Q: What is the target, and where does the binder sit?

A: It is a NIPSNAP domain-containing protein from Mycobacteriales, possibly just one domain. The site combines a tryptophan-bearing helix, nearby strand and loop residues, and the C-terminal tail. All structures and binding changes here are computed predictions, not measurements.

Q: The target sequence is: MSIQREYPASGAREYRGAPGHREIAPPPTRSPPTFGYMDDRTLYIIDRVVLKPGTARAFLDAYLTGYVPGARERGLTLERILVSPPVWIEGEPNTVTATWTVRGPSEWWAAAVRGRHDPGPARWWESMAPMIAERSRSTAAHHEDVAGLCDV

The starting minibinder, 81 residues long, is: DQINHLAYFMILLKAGIPTKEIDEFLEALKKAWPKMSLKDRQRVRQLMKEILKIVNAGGGDAEEKSRKILAEIKEIIKKYQ

This is the structural model for those sequences.
Amino acid sequence: MSIQREYPASGAREYRGAPGHREIAPPPTRSPPTFGYMDDRTLYIIDRVVLKPGTARAFLDAYLTGYVPGARERGLTLERILVSPPVWIEGEPNTVTATWTVRGPSEWWAAAVRGRHDPGPARWWESMAPMIAERSRSTAAHHEDVAGLCDV
Amino acid sequence: DQINHLAYFMILLKAGIPTKEIDEFLEALKKAWPKMSLKDRQRVRQLMKEILKIVNAGGGDAEEKSRKILAEIKEIIKKYQ
């Protein structure tokens, strides 16, 4: 049996806000917080990293120790990291997909600005380049949130 | 009553405005916003909707038209600096 492939591996992409994977019930609609407003709409920032054969385990270790702490300080919450295929076989490539969240458009922008002005993330990614075949980053939301996120 | 930083960023990026300039604009807007009158906040929103219409139309002069409107928003911001 063959499985169709819907998602190309091209790395050069501008951000798109189109969620396509969430099948569970809509995100809960939250009441405003007691002391002030915080946006309860989750935005996802998705790093997709295709590793050269045999390098993904080392990349993942470096990501967890060298990248994750700084990303948390910038305001991102680590939701999950997935590895595909989910086995370490020497000579086989893996894709590591890291999904981060922020709460709402303002926190999304604040985290993005911190990352652009901090040389650390760019240096870290450059230091990993020998292991990486390609990578991309996208911004996404639950499909039911998109109409509200379009409200200018 | 909050700034939609995501939408504003994406609209301006699609209009052709460089990221550094967008960040500077959004920072200035963020600082002015708490002091900004409701009338001026509504005007900023309307002007951003006009930029979105220009971007959606897809004309080759989208950046030029968008910059004229962005300049108007910047004049509003200056009132609160």

How do they meet?

A: The binder's first two helices lie against target P105, S106, W108, W109, V113 and R116. Binder N4 hydrogen-bonds to the tail's backbone at L149 and D151, and helices 1 and 3 touch the target's last residue, V152. Each mutant is compared with its parent, the best design so far.

Q: Is the mutant with L to I at position 13 and K to P at position 49 worse at binding than the parent?

A: Yes, it is predicted to be far worse. Binder position 13 has no lasting target contact either way. P49 touches target V152 as the lysine does, but binder I11 loses that valine. Proline lacks a backbone NH and may distort helix 3, though its effect isn't isolated.

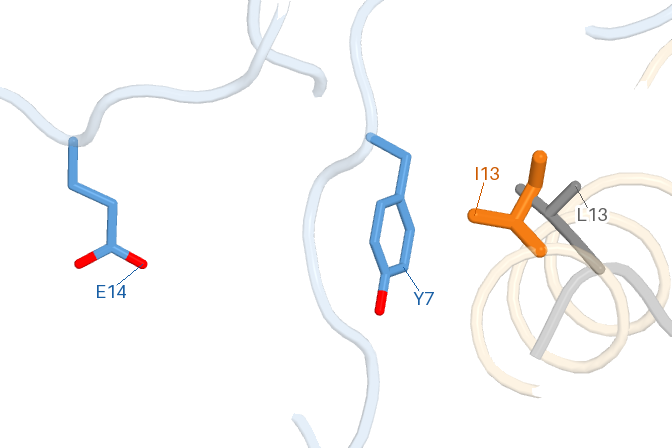
L to I at position 13 near target Y7 and E14, with the old side chain gray, the new one orange and target residues blue. Here and below, any dashes link polar atoms that lie close in one sampled model; some don't hold up in repeat predictions, and the text doesn't count them.

Q: Is binding increased, decreased or unchanged by H to F at position 5, L to M at position 6 and L to Q at position 13?

A: Increased, in the prediction, so this becomes the parent. In helix 1, F5 gives up the histidine's hydrogen bond to target S106 but still lies against S106 and W109. Binder M6 keeps target L43, P105 and W108 and adds L149, while Q13 makes no steady contact. Binder M10 gains target T139, and binder D23 loses target V113. A phenyl ring and a flexible methionine may fit this largely nonpolar surface better, but no change can be credited alone.

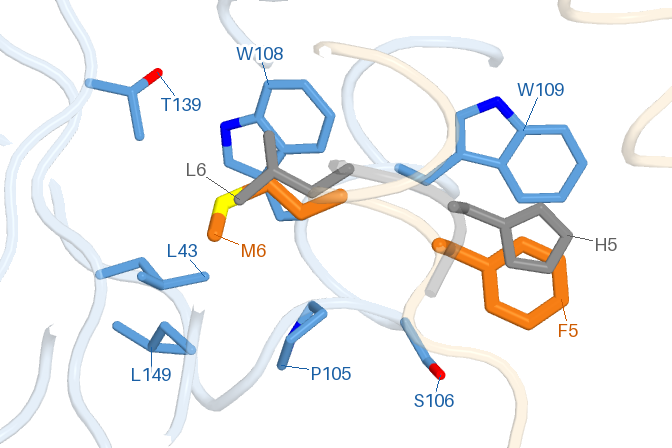
L to M at position 6 and H to F at position 5, with target L43, P105, S106, W108, W109 and L149.

Q: Would you expect F to L at position 9 and R to A at position 45 to loosen the binder's hold?

A: Yes, the modelled hold loosens greatly. Binder F9 spans target W108 and R116, whereas leucine reaches only W108. Position 45, in helix 3, just grazes target V152 either way. Aromatic rings pair well with arginine, so losing that pairing is a plausible cause.

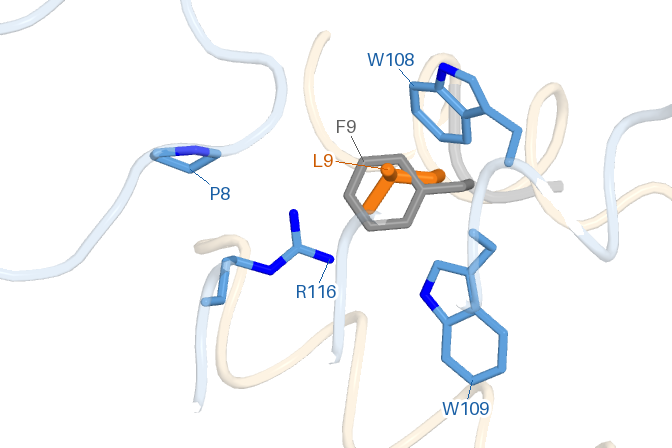
F to L at position 9, with target W108, W109 and R116.

Q: Does the mutant with A to L at position 7 and Y to F at position 8 bind worse than the parent?

A: No, it is predicted to bind better, and both changes carry forward. Binder A7 only brushes the tail, while leucine rests against target C150 and V152. Binder F8 keeps the tyrosine's contact with V152. Elsewhere on the binder, R45 gains V152, I11 loses it, and Q2 picks up target Y37. Leucine may fill spare room beside the tail, though the changes aren't separated.

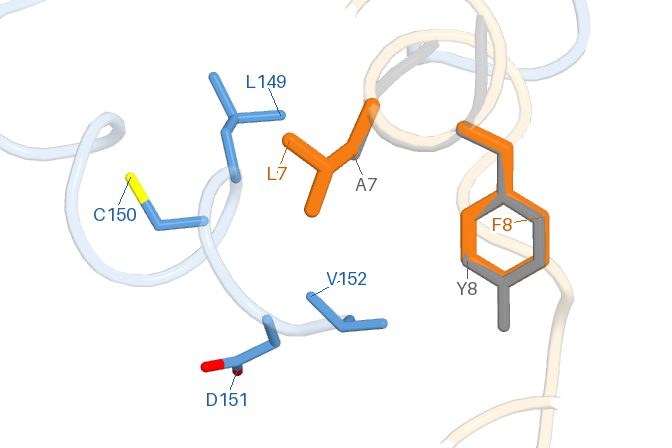
A to L at position 7 and Y to F at position 8, with target L149 through V152.

Q: How would you classify the effect of I to Y at position 3 with N to E at position 4?

A: Predicted binding is greatly decreased, and the mutant cannot be placed reliably. In the parent's opening loop, I3 skims target S106, while N4 touches target P105 and bonds to the tail's backbone. Glutamate cannot donate hydrogen bonds as asparagine does, and it would bring negative charge near target D151, which may explain the loss.

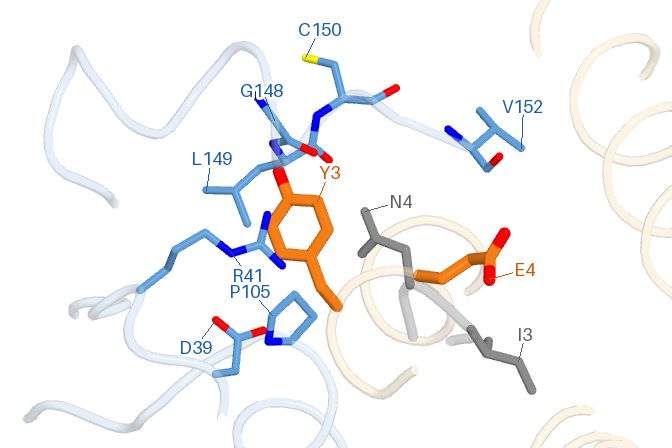
N to E at position 4 and I to Y at position 3, overlaid on the parent's pose, with target P105, L149 and V152.

Q: Would F to Y at position 5 and R to I at position 45 loosen the hold?

A: Yes, it is expected to loosen. Binder Y5 keeps target S106 and W109. Binder I45 still touches target V152 but loses the hydrogen bond that R45 makes to its backbone in this parent. That bond, or the cost of accommodating tyrosine's hydroxyl, could be responsible.

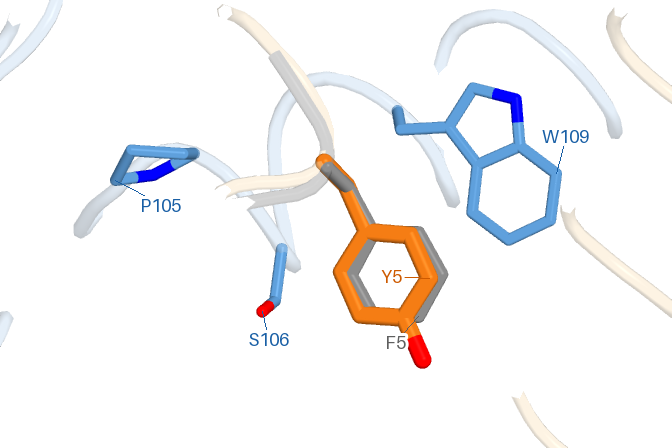
F to Y at position 5, with target P105, S106 and W109.

Q: Is binding worse with I to H at position 3 and F to N at position 5?

A: Yes, far worse in the prediction, and the binder shifts. Both positions lose touch with target S106, although N5 still meets target W109. The hydrogen bonds from binder N4 to target D151 and from binder D23 to W109 disappear. Binder F9 gains W109 and Q13 gains target A9, apparently without compensating. A small polar residue at position 5 may seat the helix poorly.

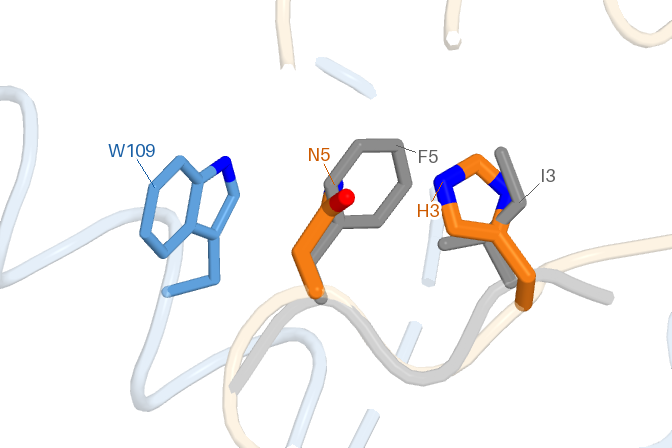
F to N at position 5 and I to H at position 3, with target W109.

Q: Classify the effect of Q to R at position 2, D to N at position 23 and L to F at position 26.

A: Computed binding is sharply decreased, with no trustworthy placement. In the parent, Q2 touches target Y37. From helix 2, L26 lies against target W109, while D23 hydrogen-bonds to W109 and forms a salt bridge with target R116. Neutral asparagine cannot keep that bridge, and phenylalanine might crowd the tryptophan.

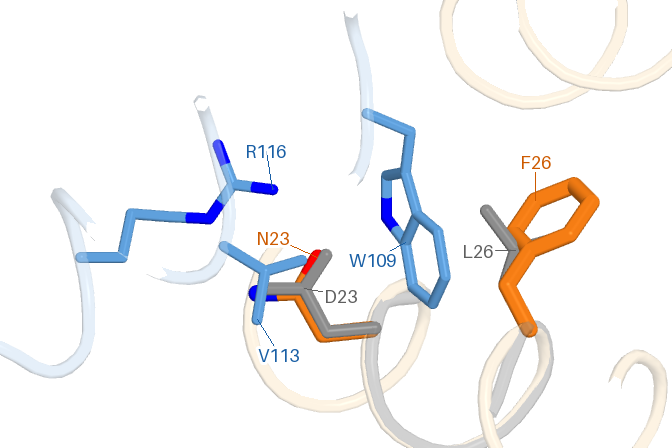
D to N at position 23 and L to F at position 26, overlaid on the parent's pose, with target W109, V113 and R116.

Q: Would you expect a looser hold from M to L at position 6, L to A at position 26 and R to S at position 45?

A: Yes, the predicted hold is much looser, and the new contacts are uncertain. The parent's M6 meets target L43, P105 and W108, but so does leucine in the starting design. That points tentatively to the shortened side chains, which may give up binder L26's contact with target W109 and binder R45's bond to target V152.

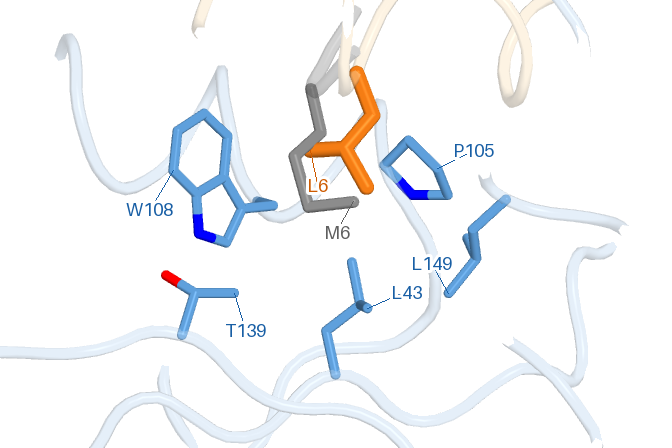
M to L at position 6, overlaid on the parent's pose, with target L43, P105 and W108.

Q: Is the mutant with Q to V at position 2, F to R at position 5 and E to D at position 27 a worse binder?

A: Yes, it is modelled as far worse. These positions lose target Y37, S106 and W109 respectively. Binder R5 still touches W109 and F9 gains it, but binder D23 no longer bonds to it. At the tail, binder N4 loses its bond to D151, and F8 leaves V152. A charge at position 5 may unsettle the surrounding fit.

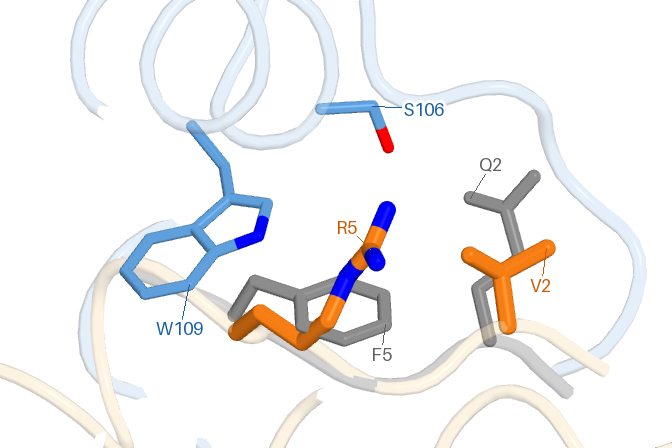
F to R at position 5 and Q to V at position 2, with target S106 and W109.

Q: Does binding rise, fall or stay level with I to T at position 3 and E to K at position 27?

A: It is predicted to fall steeply. Binder position 3 still skims target S106. Binder E27 rests against target W109, whereas lysine only grazes W109 and H117. Binder Q2 loses target Y37, and D23 regains target V113. Poorer packing on the tryptophan may matter, as may reversing a charge facing the helix that carries target R116.

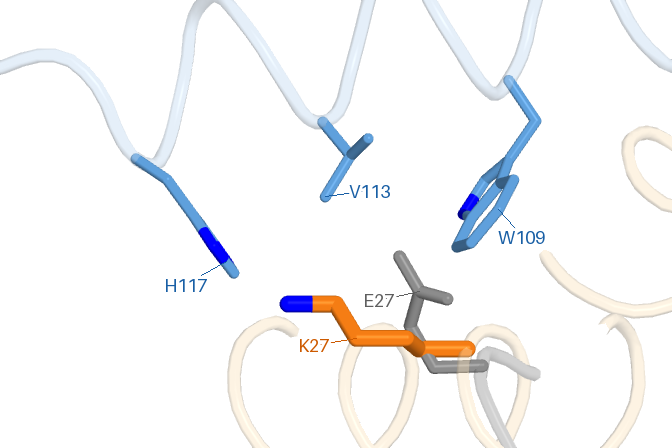
E to K at position 27, with target W109, V113 and H117.

Q: Would F to R at position 8 and T to V at position 19 loosen the hold?

A: No, the predicted hold tightens, and this becomes the parent. Binder R8 keeps the contact with target V152 and adds a hydrogen bond to its backbone. Binder I11 returns to V152, while R45 stops packing there but keeps its bond. In helix 2, V19 touches target R116 as threonine does. Arginine plausibly suits the exposed oxygens at the chain's end, though valine may also contribute.

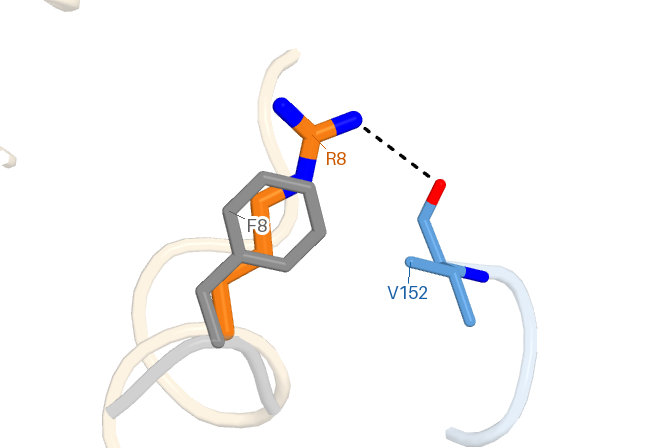
F to R at position 8, with target V152.

Q: Is binding worse with V to N at position 19, L to M at position 26 and L to E at position 52?

A: Yes, computed binding is far worse. Binder N19 and M26 keep target R116 and W109 respectively. In helix 3, E52 loses the leucine's faint contact with target V152, and binder L7, R8 and I11 all stop packing against that valine. The added negative charge may push the acidic tail away.

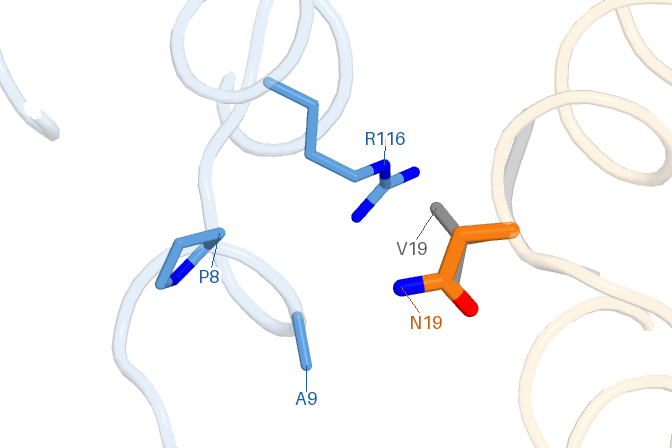
V to N at position 19, with target P8, A9 and R116.

Q: How would you classify F to L at position 5 with R to I at position 45?

A: As a large decrease in predicted binding. Binder L5 retains target S106 and W109, but without an aromatic face. Binder I45 loses the backbone bond to target V152 and hardly reaches it, and I11 slips off it too. Either the missing ring or the missing bond could matter.

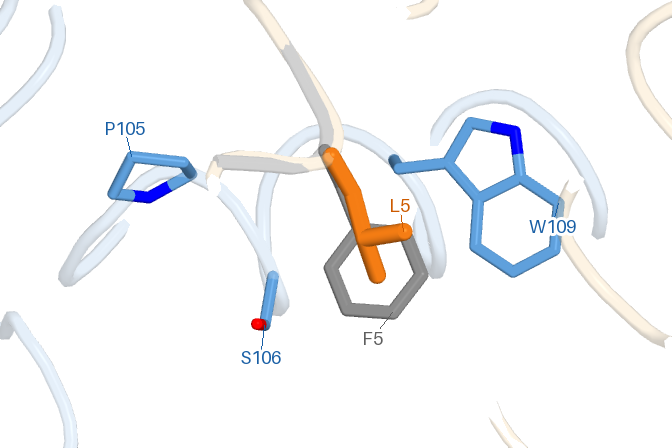
F to L at position 5, with target P105, S106 and W109.

Q: Would you expect M to W at position 48 and K to M at position 49 to loosen the hold?

A: Yes, the modelled hold is much looser. In helix 3, W48 meets target V152 more fully than methionine does, and M49 keeps the lysine's contact there. Binder I11 loses V152, but that also happens in an improved mutant, so the contacts explain little. Crowding or lost positive charge near the tail is possible.

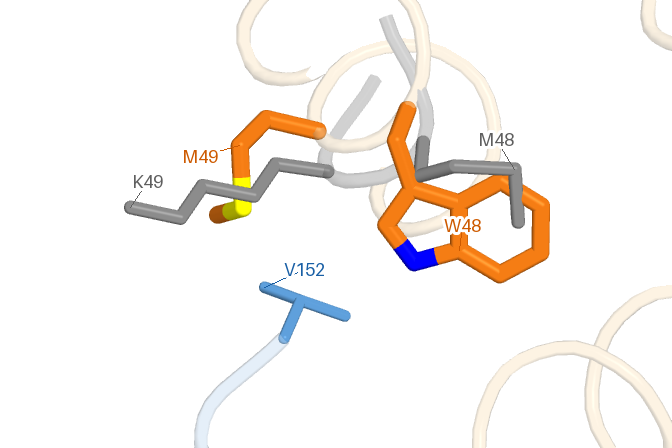
K to M at position 49 and M to W at position 48, with target V152.

Q: Is the mutant with F to A at position 5 and L to Q at position 26 worse than the parent?

A: Yes, it is predicted to bind far worse, with no dependable bound arrangement. The parent's F5 and L26 both lie against target W109. Shrinking one and making the other polar probably strips away much of that ring's nonpolar cover.

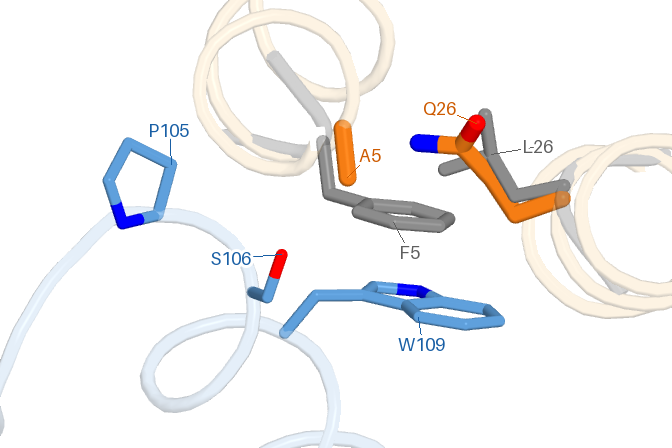
F to A at position 5 and L to Q at position 26, overlaid on the parent's pose, with target P105, S106 and W109.

Q: Which design is best overall?

A: The current parent, which differs from the start by carrying F5, M6, L7, R8, Q13 and V19. It is predicted to bind far better than the starting design, with a confidently modelled interface.

Its sequence is: DQINFMLRFMILQKAGIPVKEIDEFLEALKKAWPKMSLKDRQRVRQLMKEILKIVNAGGGDAEEKSRKILAEIKEIIKKYQ

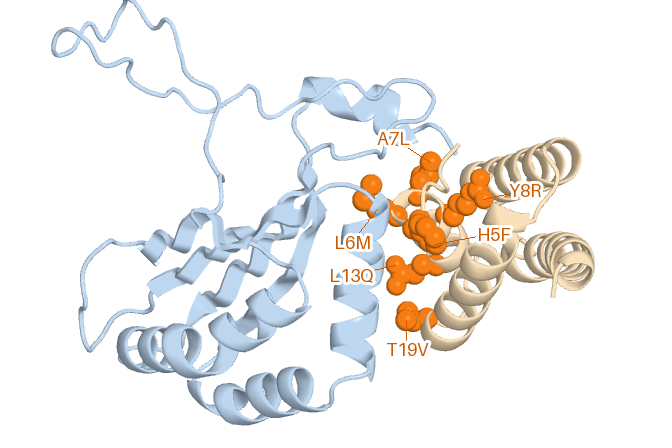
The whole final complex, with the target pale blue, the binder pale orange and side chains that differ from the start as orange spheres.

Q: What does this target want from a binder?

A: Along the target's helix, the predictions favor aromatic and nonpolar cover. That means binder F5 and L26 against W109, M6 and M10 against W108, and F9 spanning W108 and R116, with V19 also beside R116. Acidic residues complete this face: binder D23 links target W109 and R116, and E27 lies along W109.

At the target's tail, they favor hydrogen-bond donors at binder N4, R8 and R45, nonpolar packing from L7, and K49 beside V152.

They disfavor replacing the phenylalanines at binder positions 5 and 9, shrinking position 26 or making it polar, and removing the acids at 23 and 27. New acids near the tail, and proline or extra bulk in helix 3, also fare poorly. Every mutant combines changes, so each single-position preference remains an inference.